# Substitutions in a nanobody against a Hexamita inflata saposin-like protein

The target is the saposin-like type B domain-containing protein of Hexamita inflata.

Target sequence, possibly a single domain: MFQLIYVMLSNEIFKIDLKCDVCVIVIDSVYAYVEDQDNEQAVTEYLGKVCEYIPQDLFNWCEQMIQTYYQVLIQEIVEGHPPYEICQSLTLC

Starting nanobody, numbered sequentially along the chain: QVQLQESGGGLVQAGGSLRLSCAASGGKISKYLMGWFRQAPGKEREFVAASYAYSGLTYYADSVRGRFTISRDNAKNTVYLEMNSLKPEDTAVYYCAAGDPVAIFGRYLEDYLFWGQGTQVTVSS

Folding the sequences together gives this model.
């Protein structure tokens, strides 16, 4: 069964490891780039643009992840939770 | 502009241990993907280890997994590579690098923007 259609009809190799790693790296980058992570507006603005920095063949997955989990991501990041724990709670890891 | 300075290289016998340090200035390592690469004579620069700033996510080349540990001390703005059970094959110039935190896996040279000048590690048999 082909499971990686979201990434340009990619092979199965991307479906588990890449989902978790993309999630973790995105949240890691928020903590790296946003000076004040308690600032919900700054976090929100960055999450709206972060997928532009992800490799092109993963862009659609990144956008879908952000749109699907938008409110939870903002809440968890503002509360300062570790990236891996956030991604586990979303069942992406 | 982040500047990186490696230290701690030297001559060590096989089976020994060595800890490399990478001191950063001009920027905070807490904002960067940090990595170690190495280059043996006549070979291309190869990935050794990477550490993401906040997640605790680390990656290791298969040849060093279980023997090397990458770590950070944000207060000292310094990244470390602890190398144990060293082999003659580990002989190389070791480079510290800082890269874009959104780089996938942090394993490619293109993921890194700033580089140190390298420190020589020589493992005798």
């Amino acid at each position: 069964m082909f499971q990686l259609i979201y990434v340009m009809l990619s092979n199965e190799i991307f479906k588990i490891d890449l989902k978790c790693d993309v999630c973790v790296i995105v949240i890691d980058s928020v903590y790296a780039y946003v000076e004040d992570q308690d600032n919900e507006q700054a976090v929100t603005e960055y999450l709206g643009k972060v997928c532009e920095y992800i490799p092109q063949d993963l862009f659609n997955w990144c956008e879908q992840m952000i749109q699907t989990y938008y409110q939870v991501l903002i809440q968890e990041i503002v509360e300062g939770h570790p990236p891996y724990e956030i991604c586990q709670s979303l069942t992406l890891c | 502009q982040v500047q990186l300075q490696e230290s701690g290289g030297g001559l060590v016998q096989a089976g020994g241990s060595l800890r490399l340090s990478c001191a950063a200035s001009g920027g905070k390592i807490s904002k960067y993907l940090m990595g170690w690469f190495r280059q043996a004579p006549g070979k291309e620069r190869e990935f050794v280890a990477a550490s993401y700033a906040y997640s605790g996510l680390t990656y290791y080349a298969d040849s060093v997994r279980g023997r090397f540990t990458i770590s950070r001390d944000n207060a000292k703005n310094t990244v470390y590579l602890e190398m144990n059970s060293l082999k003659p094959e580990d002989t190389a110039v070791y480079y510290c690098a800082a890269g874009d935190p959104v780089a996938i896996f942090g394993r490619y040279l293109e993921d890194y923007l700033f580089w140190g000048q390298g420190t020589q590690v020589t493992v005798s048999s």

Every structure and outcome here is a computational prediction, and nothing has been measured in a laboratory.

## L to P at position 57

The first candidate changes L57 in CDR2. Its contacts are unknown, because the starting nanobody cannot be placed reliably on the target. The candidate is predicted to bind more weakly, and its placement is also uncertain. Proline restricts a loop's backbone, but there are no dependable contacts to explain the result.

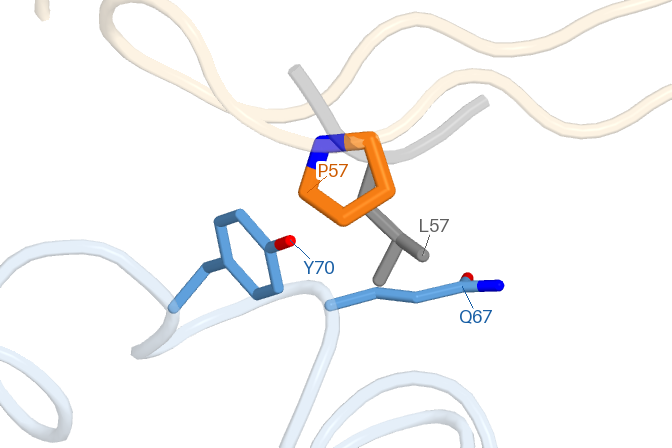
L to P at position 57, with the old binder overlaid on the new pose: old side chain gray, new one orange, and target Q67 and Y70 blue. Only one of the repeated predictions is pictured each time, with dashes for its possible hydrogen bonds; some don't hold up in repeat predictions, and the text doesn't count them.

## Y to F at position 52 and A to P at position 103

Binder Y52 in CDR2 loses its hydroxyl, and A103 in CDR3 becomes proline. Neither has known partners in the starting design, which is still the parent sequence. A weaker binder is expected. No reliable arrangement emerges, and the two effects cannot be separated.

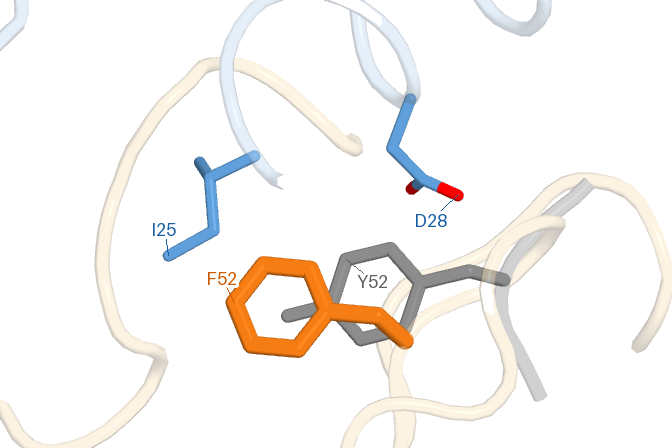
Y to F at position 52, with target I25 and D28.

## L to A at position 57

This substitution trims binder L57 to a methyl side chain. As with proline, predicted binding is weaker than for the parent sequence. The complex remains too uncertain to show why leucine is preferred.

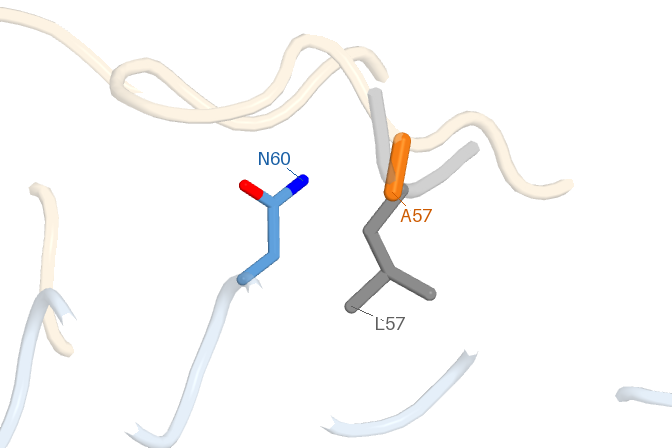
L to A at position 57, with target N60 and the old binder overlaid on the new pose.

## S to V at position 55 and Y to H at position 59

Two hydroxyl-bearing CDR2 residues, S55 and Y59, become valine and histidine. Neither has an established contact yet. The candidate is expected to be a weaker binder, so the starting design stays. Its position on the target is unresolved, leaving no structural explanation.

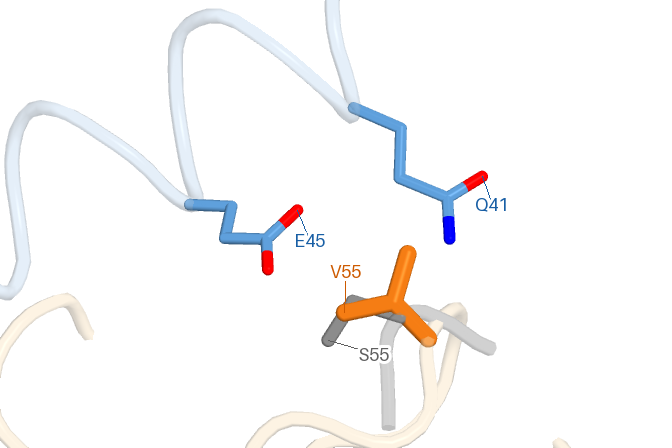
S to V at position 55, with target Q41 and E45 and the old binder overlaid on the new pose.

## Y to H at position 54

In CDR2, Y54, whose partners are likewise unknown, gives way to the smaller ring of histidine. This candidate is predicted to bind far more tightly and becomes the parent sequence.

The nanobody now takes a well-defined position. Binder H54 hydrogen-bonds through its backbone to target D28, rests against target D28, Y31 and A32, and forms a hydrogen bond with the backbone of Y31. A compact polar ring plausibly suits this partly polar helix surface, though without a reliable earlier structure the cause of the gain is uncertain.

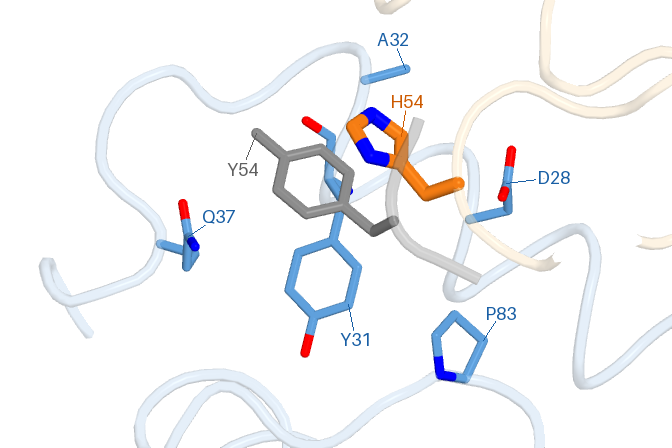
Y to H at position 54, with target D28, Y31, A32, Q37 and P83.

## S to M at position 30 and P to F at position 101

Binder S30 in CDR1 only grazes target A32, while P101 in CDR3 lies against target A32 and Y33. With methionine and phenylalanine in their places, the nanobody is expected to be a much weaker binder.

M30 finds no lasting partner, and F101 spreads over target S29, A32, Y33 and Y46. The nanobody shifts, gaining some contacts but losing others, including the hydrogen bond from binder D100 to target Y33. The bulky ring may force this movement, although it is not tested alone.

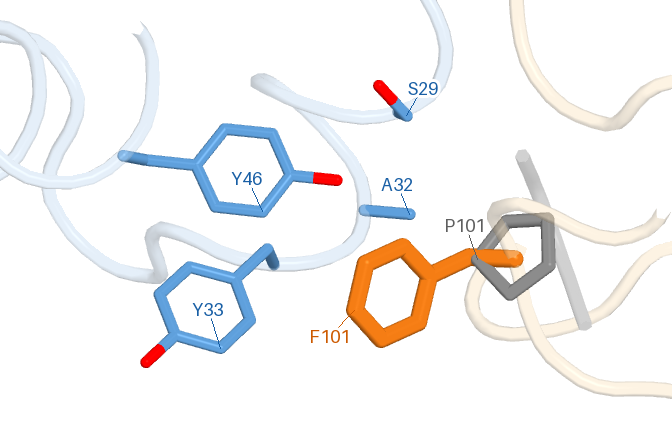
P to F at position 101, with target S29, A32, Y33 and Y46.

## F to H at position 105

In the parent sequence, F105 of CDR3 brushes target L18, D21 and I25. Histidine here is predicted to weaken binding. It meets target F14 and hydrogen-bonds to target D21, but binder I104 loses contact with target I54. The new polar bond probably does not repay the loss of hydrophobic packing.

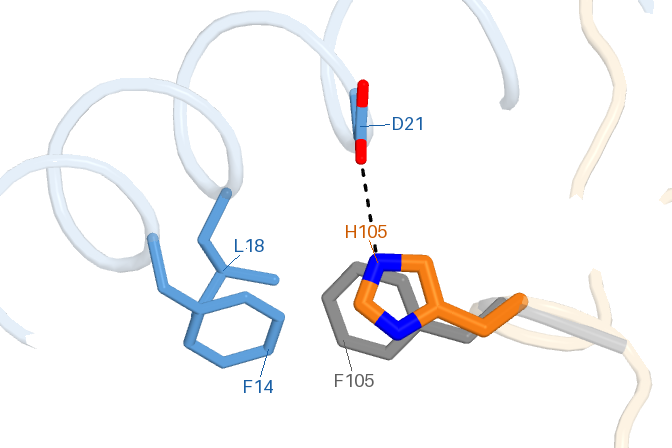
F to H at position 105, with target F14, L18 and D21.

## S to R at position 55 and D to F at position 100

Binder S55 hydrogen-bonds to target D28 through both backbone and side chain, and sits against target P83 and Y84. Binder D100 in CDR3 hydrogen-bonds to target Y33. With arginine and phenylalanine, predicted binding is far weaker, and the complex is no longer well defined. Both original side-chain bonds are given up, and arginine may be too large for serine's niche, but either substitution could be responsible.

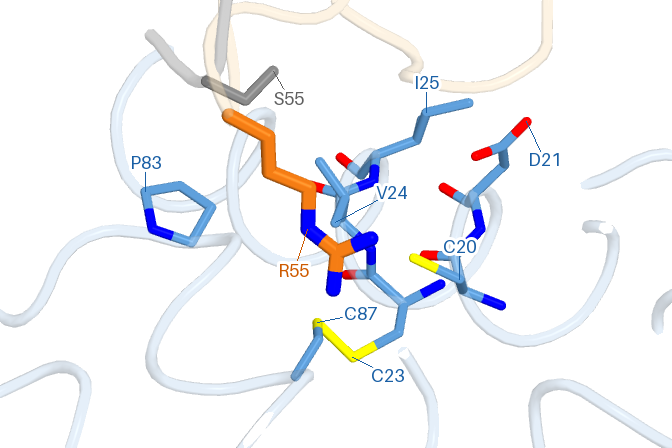
S to R at position 55, overlaid on the parent's pose, with target D21, V24, I25 and P83 among the residues drawn.

## Y to L at position 52

Binder Y52 leans on target I25, and this candidate replaces it with leucine. The result is expected to be a much weaker binder, with no dependable placement. Leucine is hydrophobic too, so the tyrosine probably supplies something more, such as a flat surface or support for neighboring loops.

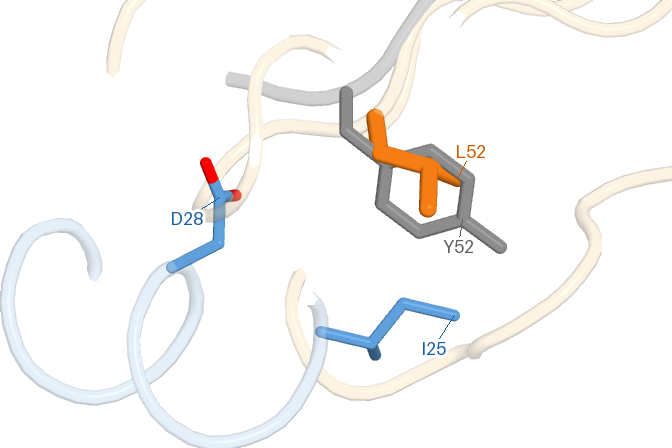
Y to L at position 52, overlaid on the parent's pose, with target I25 and D28.

## P to G at position 101 and A to F at position 103

Within CDR3, P101 contacts target A32 and Y33, and A103 just reaches target I25. Changing them to glycine and phenylalanine sharply weakens predicted binding. The nanobody loses its defined position. Glycine may loosen the loop, or phenylalanine may crowd it, and this pairing cannot distinguish the two.

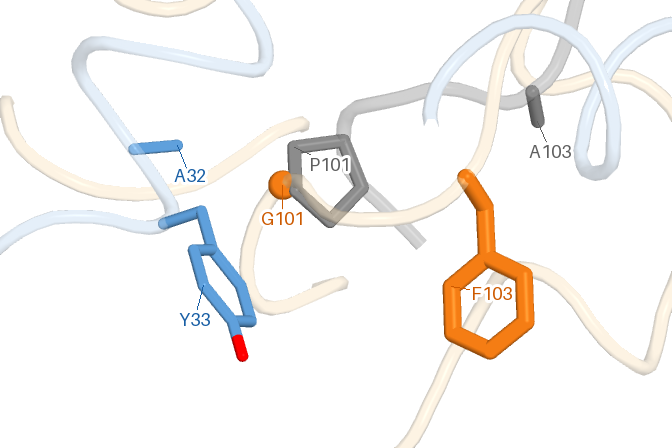
P to G at position 101 and A to F at position 103, with target A32 and Y33.

## H to Y at position 54 and V to L at position 102

Binder H54, beside target D28, Y31 and A32, returns to tyrosine. V102 in CDR3, which touches target S29 and Y53, becomes leucine. The candidate is predicted to bind more weakly than the parent sequence.

Binder Y54 keeps the contacts that histidine makes, L102 adds target Y33 and V50, and binder K31 gains target A32. These contacts do not explain the decline. They also show that, in this background, histidine is not essential for a well-defined complex.

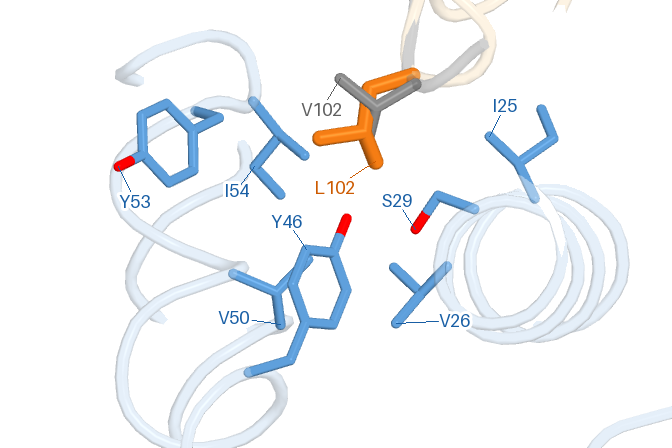
V to L at position 102, with target residues including S29, V50 and Y53.

## L to F at position 57 and Y to F at position 108

Binder L57 nestles against target V24, I25 and Y84, whereas Y108 in CDR3 only skims target S10. Phenylalanine at both positions is expected to give a far weaker binder. No reliable complex remains. Since position 57 is more closely engaged, a poor fit there is the likelier cause, though it is not isolated.

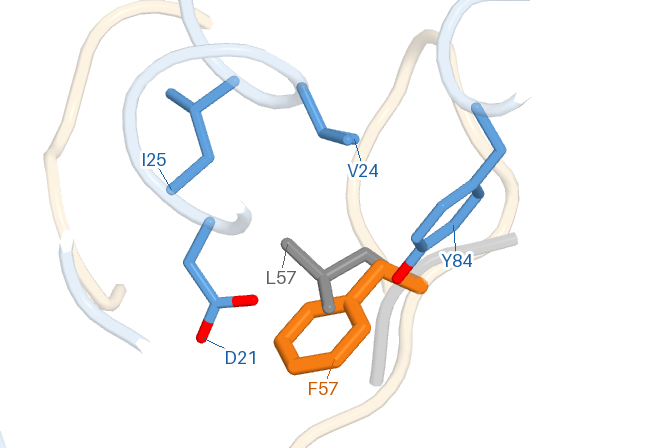
L to F at position 57, overlaid on the parent's pose, with target D21, V24, I25 and Y84.

## P to Y at position 101 and L to F at position 109

Aromatic rings replace two CDR3 residues: P101, next to target A32 and Y33, and L109, which has no consistent target partner. Predicted binding weakens.

Y101 hydrogen-bonds to target D28 and, through its backbone, to target Y33, while F109 reaches target S10. The nanobody moves, however. Binder A53 loses its backbone bond to target D28, and binder D62 approaches the similarly charged target E12. These costs may outweigh the new contacts.

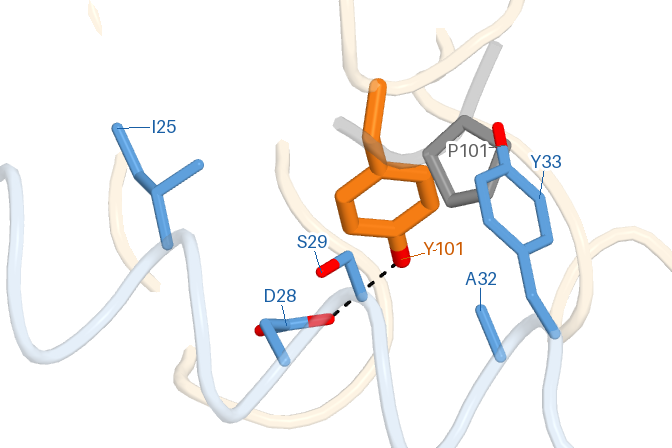
P to Y at position 101, with target I25, D28, S29, A32 and Y33.

## Y to I at position 108

Isoleucine replaces binder Y108, which has only a glancing contact with target S10. Predicted binding is essentially unchanged, and the parent sequence is kept. I108 rests on target L9, and binder L57 picks up target D21. Position 108 seems peripheral enough to do without its ring.

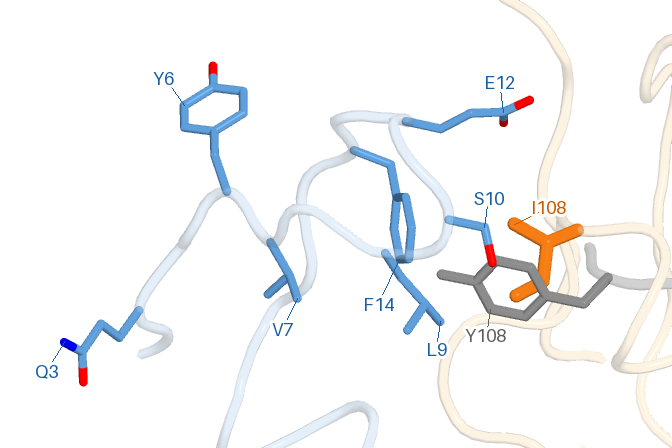
Y to I at position 108, with target residues including Y6, L9, S10 and F14.

## I to V at position 104

I104 in CDR3 covers a hydrophobic patch formed by target I25, I54, P55 and L58. Shortened by one carbon to valine, it yields a candidate expected to be a weaker binder. V104 keeps the rest of the patch but no longer reaches I25, and binder L57 loses target Y84. Reach appears to matter here.

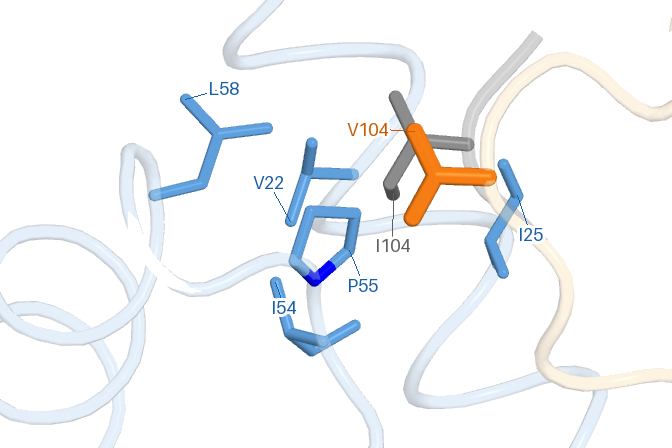
I to V at position 104, with target V22, I25, I54, P55 and L58.

## V to I at position 102 and I to L at position 104

Binder V102, against target S29 and Y53, gains a carbon. Binder I104, against target I25, I54, P55 and L58, keeps its size but changes its branching. The candidate is predicted to bind more tightly, and both substitutions join H54 in the parent sequence.

I102 retains valine's partners and adds target I25, V26, V50 and I54. L104 trades target L58 for V22. Fuller packing between the target's helices probably outweighs the contacts that binder S55 and L57 lose with target Y84. The gain belongs to the pair, since neither is tested alone.

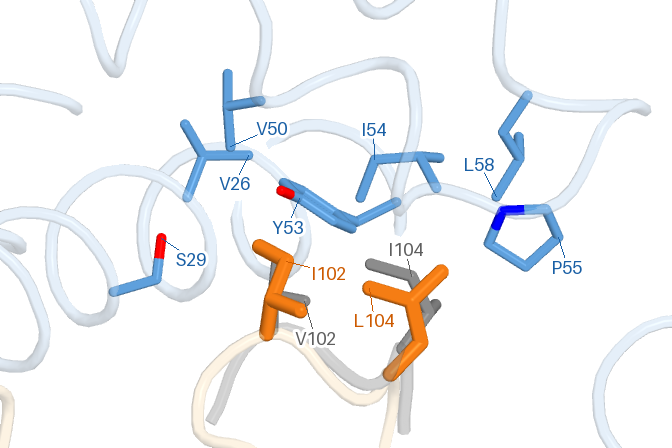
V to I at position 102 and I to L at position 104, with target V26, S29, V50, Y53, I54, P55 and L58.

## I to T at position 102 and Y to W at position 108

Binder I102 now lies among target I25, V26, S29, V50, Y53 and I54, and binder Y108 lightly touches target F2. With threonine and tryptophan, a much weaker binder is expected. T102 keeps only target Y53, and W108 has no stable contact. A smaller, polar side chain in this mostly hydrophobic groove is the probable cause, although tryptophan may contribute.

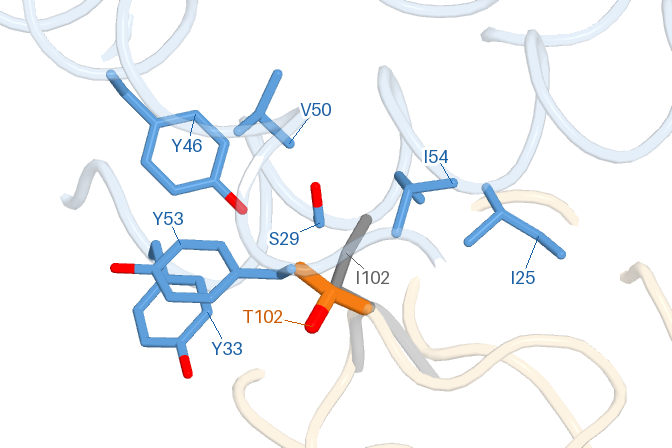
I to T at position 102, with target residues including I25, S29, V50, Y53 and I54.

## A to T at position 103 and R to L at position 107

In CDR3, A103 grazes target I25, and R107 has no persistent partner. The candidate carrying threonine and leucine is expected to be a stronger binder, and both are carried forward.

T103 still only grazes I25, but L107 settles against target F14, as does the nanobody's framework residue F47. Binder S55 and L57 regain target Y84, while binder D100 loses its bond to target Y33 and I102 loses target I25. Covering F14 with hydrophobic side chains is a plausible source of the gain, though T103 may also help.

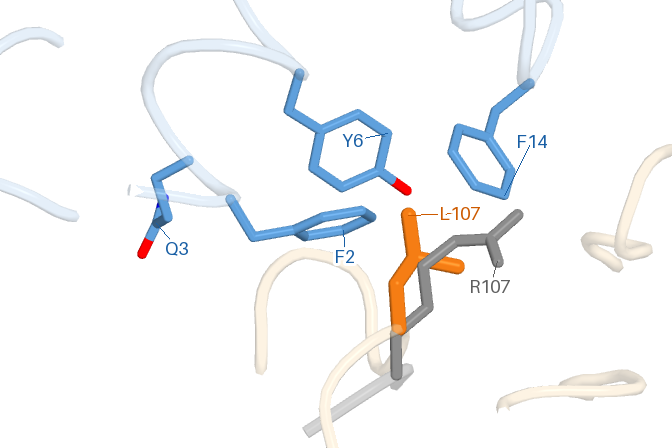
R to L at position 107, with target F2, Q3, Y6 and F14.

## The resulting design and the target's preferences

The best design combines Y to H at position 54, V to I at 102, A to T at 103, I to L at 104 and R to L at 107. Its interface is confidently modelled, and it is predicted to bind far more tightly than the starting nanobody.

Final sequence: QVQLQESGGGLVQAGGSLRLSCAASGGKISKYLMGWFRQAPGKEREFVAASYAHSGLTYYADSVRGRFTISRDNAKNTVYLEMNSLKPEDTAVYYCAAGDPITLFGLYLEDYLFWGQGTQVTVSS

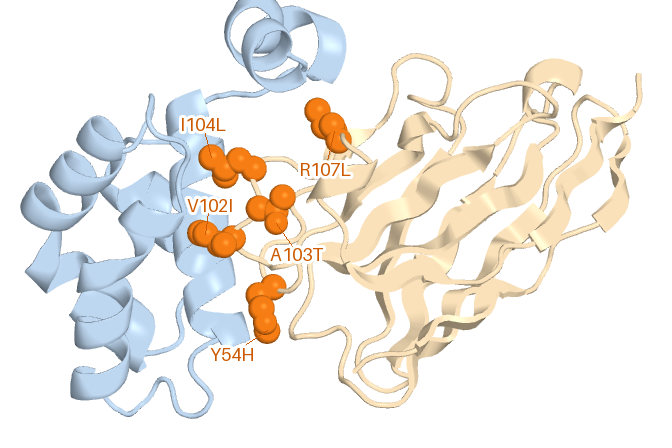
The whole final complex, with the target pale blue, the binder pale orange and the side chains that differ from the start as orange spheres.

The predictions favor a compact polar anchor in CDR2. The backbones of binder A53, H54 and S55 hydrogen-bond to target D28, as does the serine hydroxyl. Around this anchor, they favor keeping tyrosine at 52 against target I25 and leucine at 57 against target D21, V24, I25 and Y84. Binder Y59 adds a hydrogen bond to target D21, and binder K31 forms a salt bridge with target E35.

In CDR3, they favor hydrophobic side chains of well-matched shape: proline at 101 against target A32 and Y33, isoleucine at 102 between the helices, and leucine at 104 over target V22, I25, I54 and P55. Phenylalanine at 105 extends this surface toward target I16 and L18, and leucine at 107 joins binder F47 on target F14.

The predictions argue against leucine at 52, a shorter side chain at 104 and histidine at 105. Less directly, because the evidence comes from paired substitutions, they discourage bulky residues at 55 and 57, aromatics or glycine at 101, and threonine at 102. Added contacts alone are a poor guide for this target, especially when they come at the expense of the D28 anchor or the hydrophobic packing beside it.